The target is a YlxR family protein from Solirubrobacterales, possibly a single domain of it.

Target sequence: MRTCAGCGRRAPRADLHRFARVNGALVPDPAAVLPGRGAWLHESQQCFAAAVSRRGFQRAFRGPVHIPQNIVDSTHTWPRSASTS

Starting nanobody, numbered sequentially along the chain: QVQLVESGGGSAQPGGSLRLSCAVSGSTYGILSVGWFRQAPGKQRELVARISVFFGATNYADSVKGRFTISRDNGWNTVYLQSNSLKPEDSAVYYCNVIRPIIGTDSTYDYWGQGTQVTVSS

All structures and binding changes described here are computed rather than measured, and reflect how a model rates each variant's interface.

## Mutant 1: T108S

The binder with T108S, in CDR3, is predicted to be comparable to the starting design. The mutation removes a methyl group and keeps the hydroxyl. Neither version has a reliable placement on the target, so there are no contacts to interpret, and the starting design is retained.

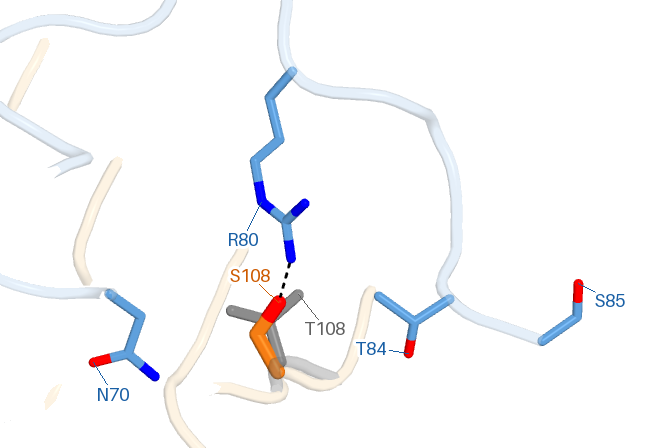
T108S near target N70, R80, T84 and S85, with the old side chain gray, the new one orange and the target's residues blue. Throughout, dashed lines are the polar contacts of just the one model drawn; the description keeps to bonds found in a majority of the models.

## Mutant 2: G30R

With G30R, in CDR1, the binder is expected to bind more weakly than the starting design. A long, positively charged side chain replaces flexible glycine. The binding mode remains uncertain, so contacts cannot explain the decline.

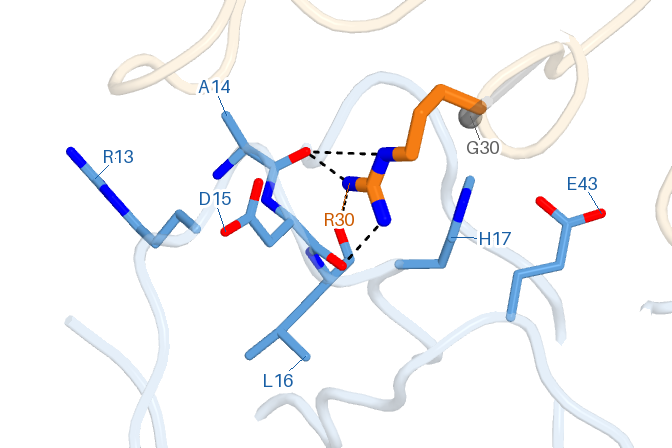
G30R near target R13, D15, H17 and E43, with the old binder laid onto the new pose.

## Mutant 3: P101L

For predicted binding, P101L in CDR3 is highly beneficial. The model now settles on a binding mode, in which the new leucine rests against target P68. Leucine offers a nonpolar partner for that proline ring, and removing the binder's own proline frees the loop backbone; either effect may contribute. This mutant becomes the best design so far.

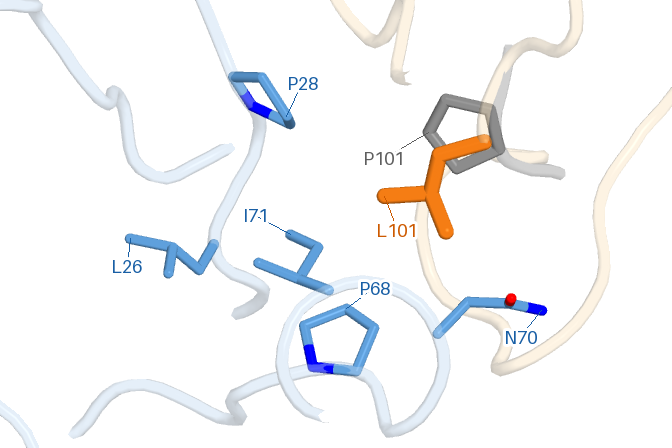
P101L with target L26, P28, P68, N70 and I71.

## Mutant 4: F55L

Carrying F55L in CDR2, the binder is predicted to far outperform the best design so far. The phenylalanine lies against target S44, Q45, F48, S74 and T75, whereas the leucine keeps only S44. Meanwhile, the neighboring binder residue F54 leaves target P28 and gains L41, H42 and E43. The smaller side chain may let its aromatic neighbor seat better. F55L is carried forward alongside P101L.

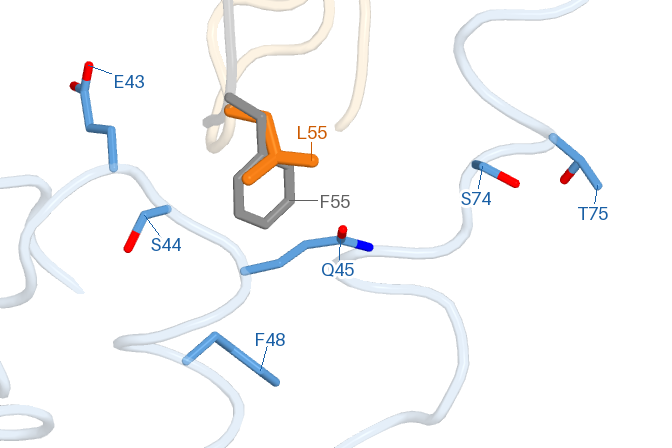
F55L with target E43, S44, Q45, F48, S74 and T75.

## Mutant 5: V53T

The binder with V53T, in CDR2, is a much weaker predicted candidate than the best design so far. Threonine keeps valine's contact with target P30 and adds a backbone hydrogen bond with H17, but the pose shifts. Binder F54 trades target L41 and H42 for W78, binder L55 engages target E43, and binder Y29 loses target D29. The two side chains are similar in shape, which suggests that a hydroxyl is poorly suited to this spot beside a proline ring.

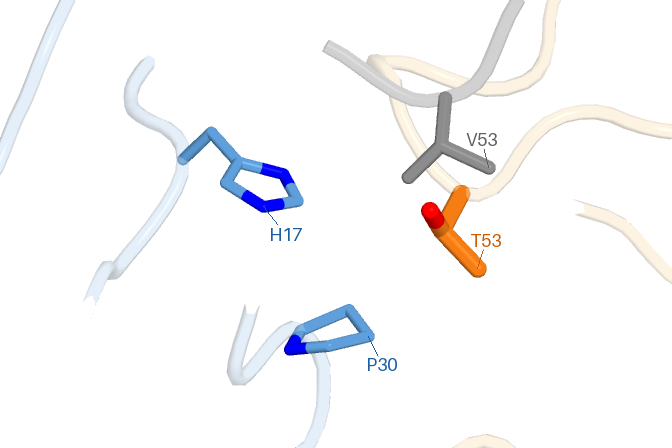
V53T with target H17 and P30.

## Mutant 6: T108S

When T108S is introduced alongside P101L and F55L, the binder is expected to bind about as strongly as the best design so far. Threonine touches target N70, while serine instead forms a hydrogen bond to the backbone of target R80. The exchange appears roughly even, and T108 stays.

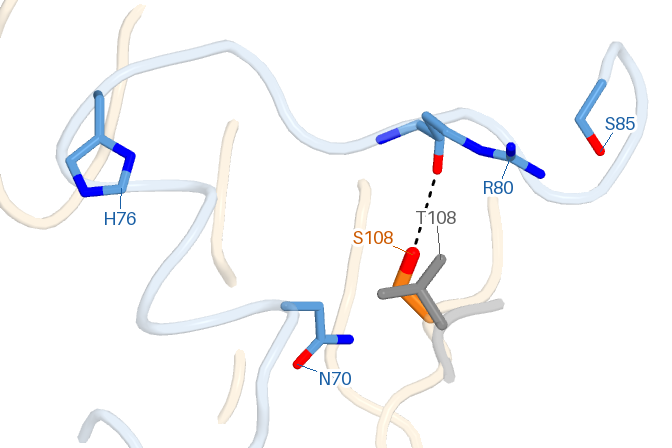
T108S with target N70, H76, R80 and S85.

## Mutant 7: N59G

For modelled binding, N59G in CDR2 is detrimental. Both residues only graze target W78, so the contacts that change lie elsewhere. Binder L47 and R50 gain target W78 and P79, respectively, while binder F54 returns to target P28 and gives up L41, H42 and E43. Asparagine may help to hold CDR2 in a shape that the more flexible glycine cannot maintain.

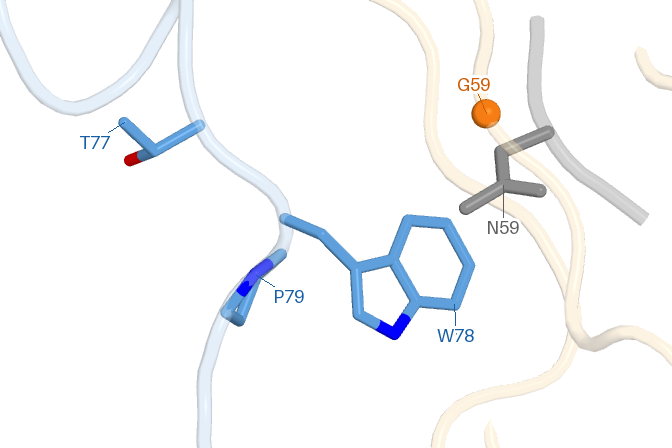
N59G with target T77, W78 and P79.

## Mutant 8: G30N

With G30N in CDR1, the binder falls far short of the best design so far in the predictions. The glycine backbone forms a hydrogen bond with the backbone of target P28, and with asparagine no dependable pose remains. Such a close approach may leave no room for a side chain, or may need backbone angles that glycine adopts most easily.

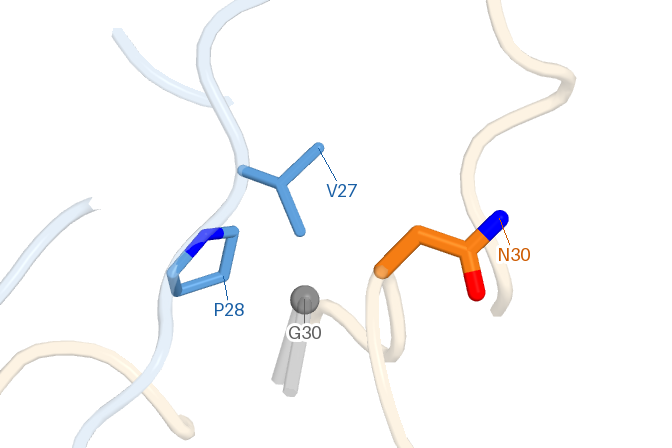
G30N with target V27 and P28.

## Mutant 9: I103F

The binder with I103F, in CDR3, is predicted to be much weaker than the best design so far. Isoleucine lies against target V22 and V27, both in strands, whereas phenylalanine reaches only V27. Since both side chains are hydrophobic, shape is the likely issue: a branched chain seems to fit this pair of valines better than a flat ring.

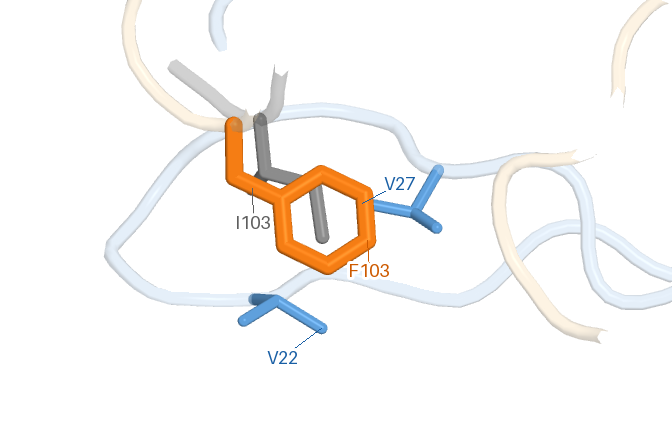
I103F with target V22 and V27.

## Mutant 10: L101Y

With L101Y in CDR3, the binder is expected to bind far more weakly than the best design so far. Tyrosine keeps leucine's contact with target P68 and extends to V27, N70 and I71. A backbone hydrogen bond with target N70 also passes from binder D106 to S107. The wider contact brings no advantage, perhaps because the bulky, partly polar ring disturbs how CDR3 sits.

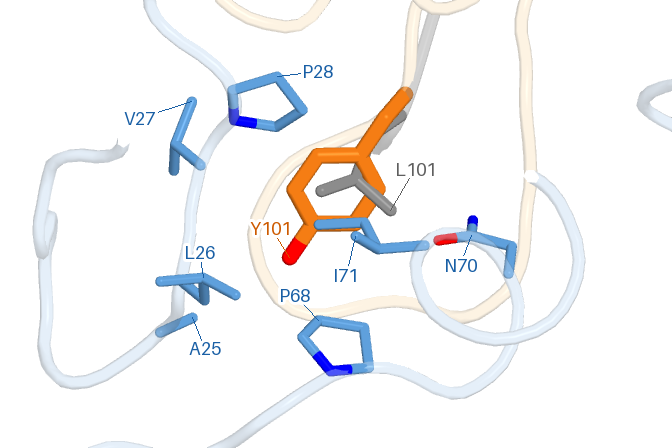
L101Y with target V27, P28, P68, N70 and I71.

## Mutant 11: F54L

For predicted binding, F54L in CDR2 is detrimental. Phenylalanine spans target H17, F19, L41, H42, E43, S44 and F48. Leucine keeps F19 and F48 and adds T75, and a new salt bridge between binder R72 and target E43 does not make up the difference. This partly aromatic surface appears to prefer a broad ring.

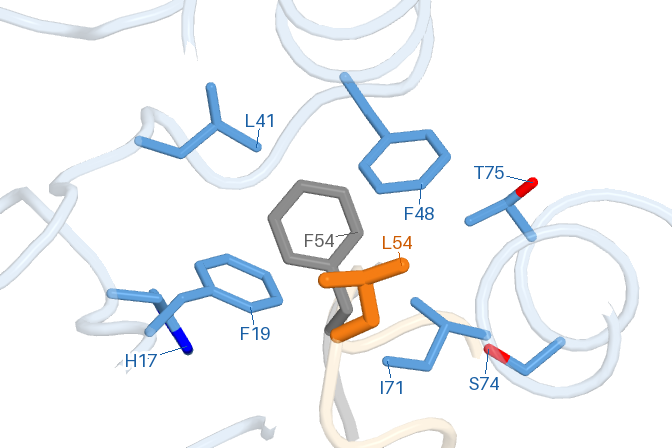
F54L with target H17, F19, L41, F48 and T75.

## Mutant 12: L32V

Carrying L32V in CDR1, the binder is predicted to underperform the best design so far by a wide margin. Leucine touches target N70, at a helix, while the valine mutant has no well-defined placement. Valine is shorter and branches closer to the backbone, so it may fail to reach the target or to support the surrounding loops.

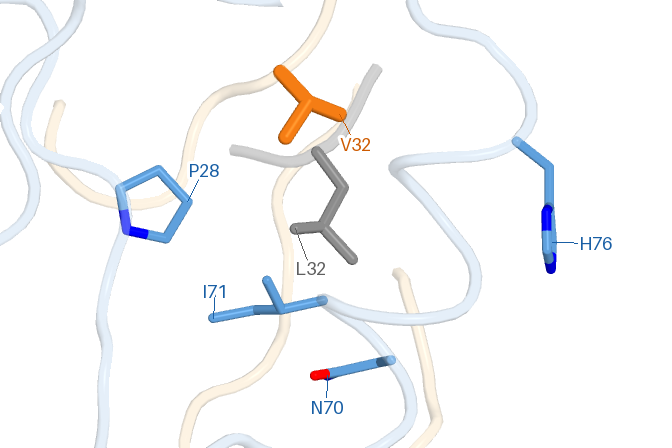
L32V with target P28, N70, I71 and H76.

## Mutant 13: D110W

The binder with D110W, in CDR3, is a stronger predicted candidate than the best design so far. Aspartate only brushes target R80, and tryptophan makes no consistent target contact. The pose shifts, however: binder Y29 gains target V22 and V33, binder V53 gains target H17, and binder F54 releases target L41, H42 and F48. The benefit seems indirect, perhaps arising from a change in how CDR3 folds. D110W joins P101L and F55L in the best design so far.

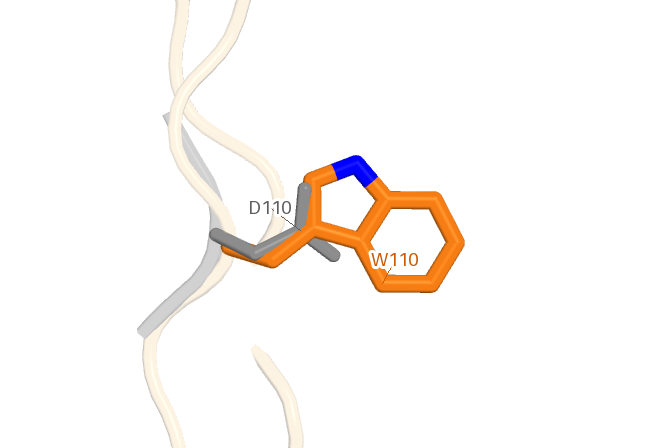
D110W with the old binder laid onto the new pose and no target residue close enough to be drawn.

## Mutant 14: G30Y

With G30Y in CDR1, the binder is expected to bind much more weakly than the best design so far. Glycine again pairs with target P28 through a backbone hydrogen bond, and the model cannot place the tyrosine mutant with confidence. Arginine, asparagine and tyrosine differ widely in chemistry yet all fare worse, which points to a need for glycine's small size or flexibility.

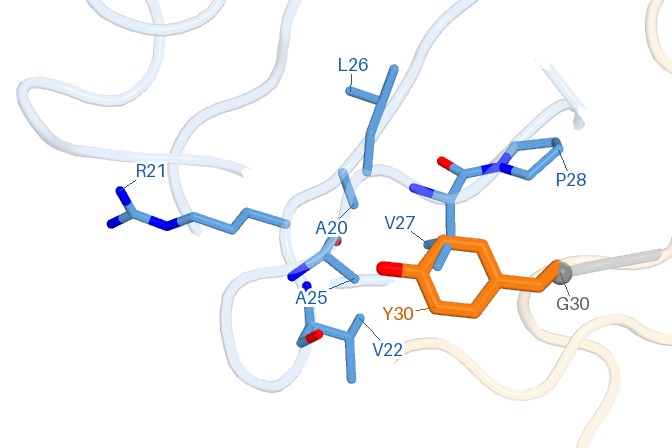
G30Y near target V22, L26, V27 and P28, with the mutant laid onto the earlier design's pose.

## Mutant 15: L101P

For modelled binding, L101P in CDR3 is highly detrimental. Leucine now touches target P68 and N70, and restoring the original proline leaves the binding mode unresolved. F55L and D110W therefore do not sustain the predicted complex without leucine at this position.

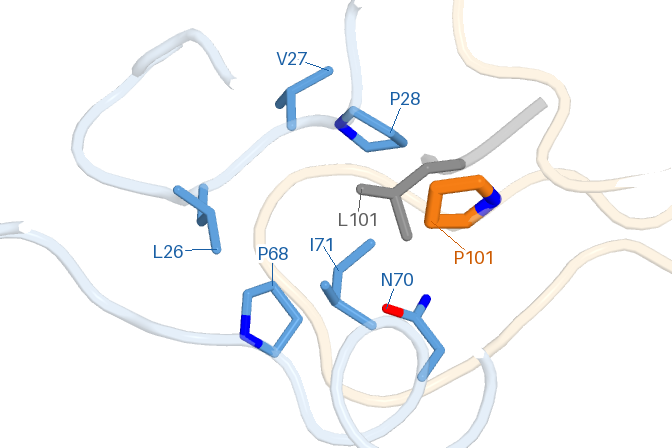
L101P with target V27, P28, P68, N70 and I71.

## Mutant 16: D106L

Carrying D106L in CDR3, the binder is predicted to perform far below the best design so far. Aspartate lies against target Q69 and forms a hydrogen bond to its backbone. The leucine mutant adopts a different pose, with the new side chain on target V22 and V27. Leucine cannot make a side-chain hydrogen bond, and its nonpolar contacts apparently do not replace this polar anchor.

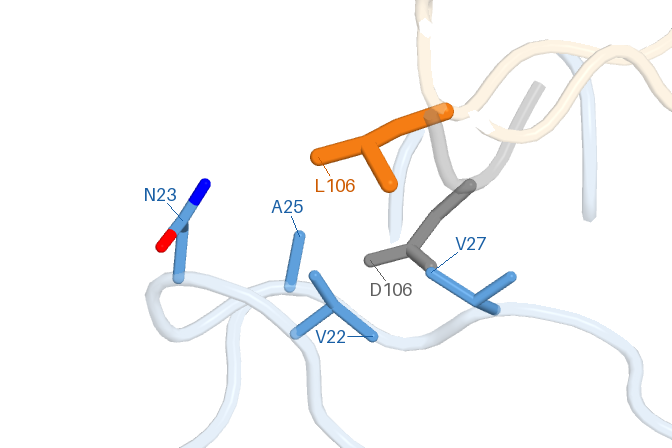
D106L near target V22, N23, A25 and V27, with the old binder laid onto the new pose.

## Mutant 17: T105A

The binder with T105A, in CDR3, is a far weaker predicted candidate than the best design so far. Threonine makes only marginal contact with target P68 and N70, yet the alanine mutant loses a reliable pose altogether. Such light contacts do not explain so large an effect; threonine may instead help to shape the loop.

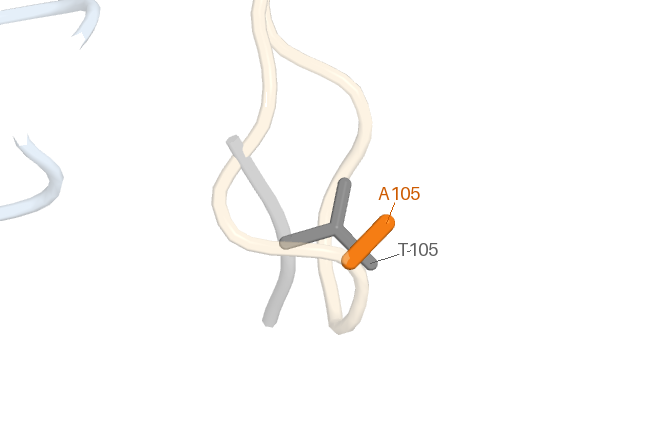
T105A, with no target residue close enough to be drawn.

## Mutant 18: L101H

With L101H in CDR3, the binder is expected to bind far more weakly than the best design so far. The pose changes, and histidine meets target V27 and P28 in place of leucine's partners, P68 and N70. Together with the proline and tyrosine results, this suggests that the site prefers a flexible aliphatic side chain to a ring.

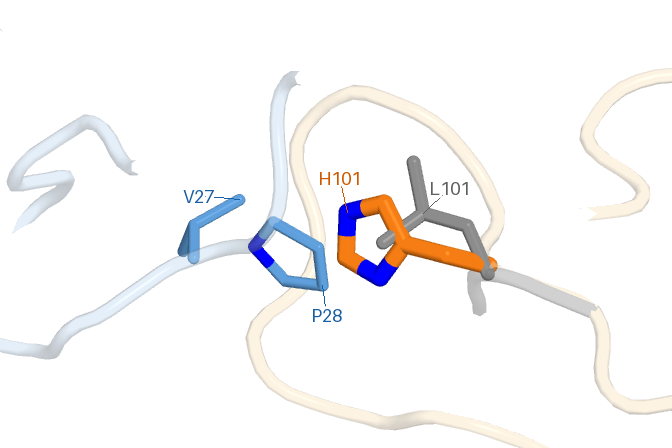
L101H near target V27 and P28, with the old binder laid onto the new pose.

## What the predictions favor

The best design overall combines P101L, F55L and D110W. It is predicted to bind far better than the starting design, and its interface is modelled with confidence.

Final sequence: QVQLVESGGGSAQPGGSLRLSCAVSGSTYGILSVGWFRQAPGKQRELVARISVFLGATNYADSVKGRFTISRDNGWNTVYLQSNSLKPEDSAVYYCNVIRLIIGTDSTYWYWGQGTQVTVSS

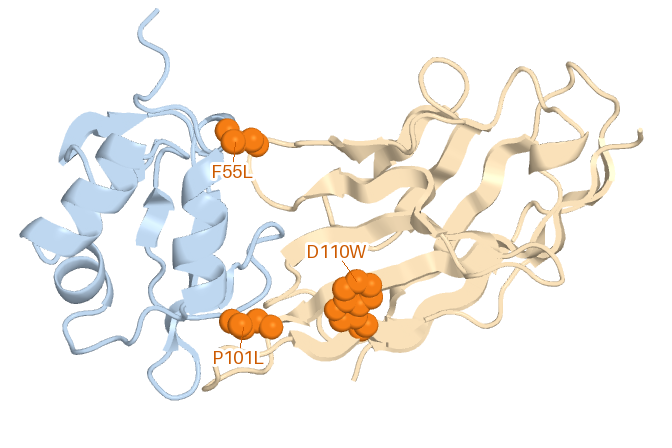
The whole final complex, with the target pale blue, the binder pale orange and the side chains that differ from the start as orange spheres.

In CDR3, the predictions favor aliphatic side chains of matching shape: L101 against target P68 and N70, and I103 against target V22 and V27. Beside them, D106 supplies a polar hydrogen bond to the backbone of target Q69.

In CDR1, they favor glycine at position 30, whose backbone pairs with target P28, and leucine over valine at position 32. Binder Y29 covers target V22, D29, V33 and L34, and framework W76 meets target P30, although neither binder position is tested by mutation.

In CDR2, they favor nonpolar V53 against target H17 and P30, followed by aromatic F54 against target H17, F19, P28, E43, S74 and W78. The smaller L55 contacts target E43, W78 and P79, and forms a backbone hydrogen bond with E43.

Binder N59, T105 and W110 are also preferred over the alternatives tried, despite little or no direct contact, while position 108 accepts threonine or serine. The predictions argue against rings at binder positions 101 and 103, phenylalanine at 55, a side chain at 30, a hydroxyl at 53, and leucine at 54 or 106. On this target, a side chain's modelled fit appears to matter more than how widely it touches the surface.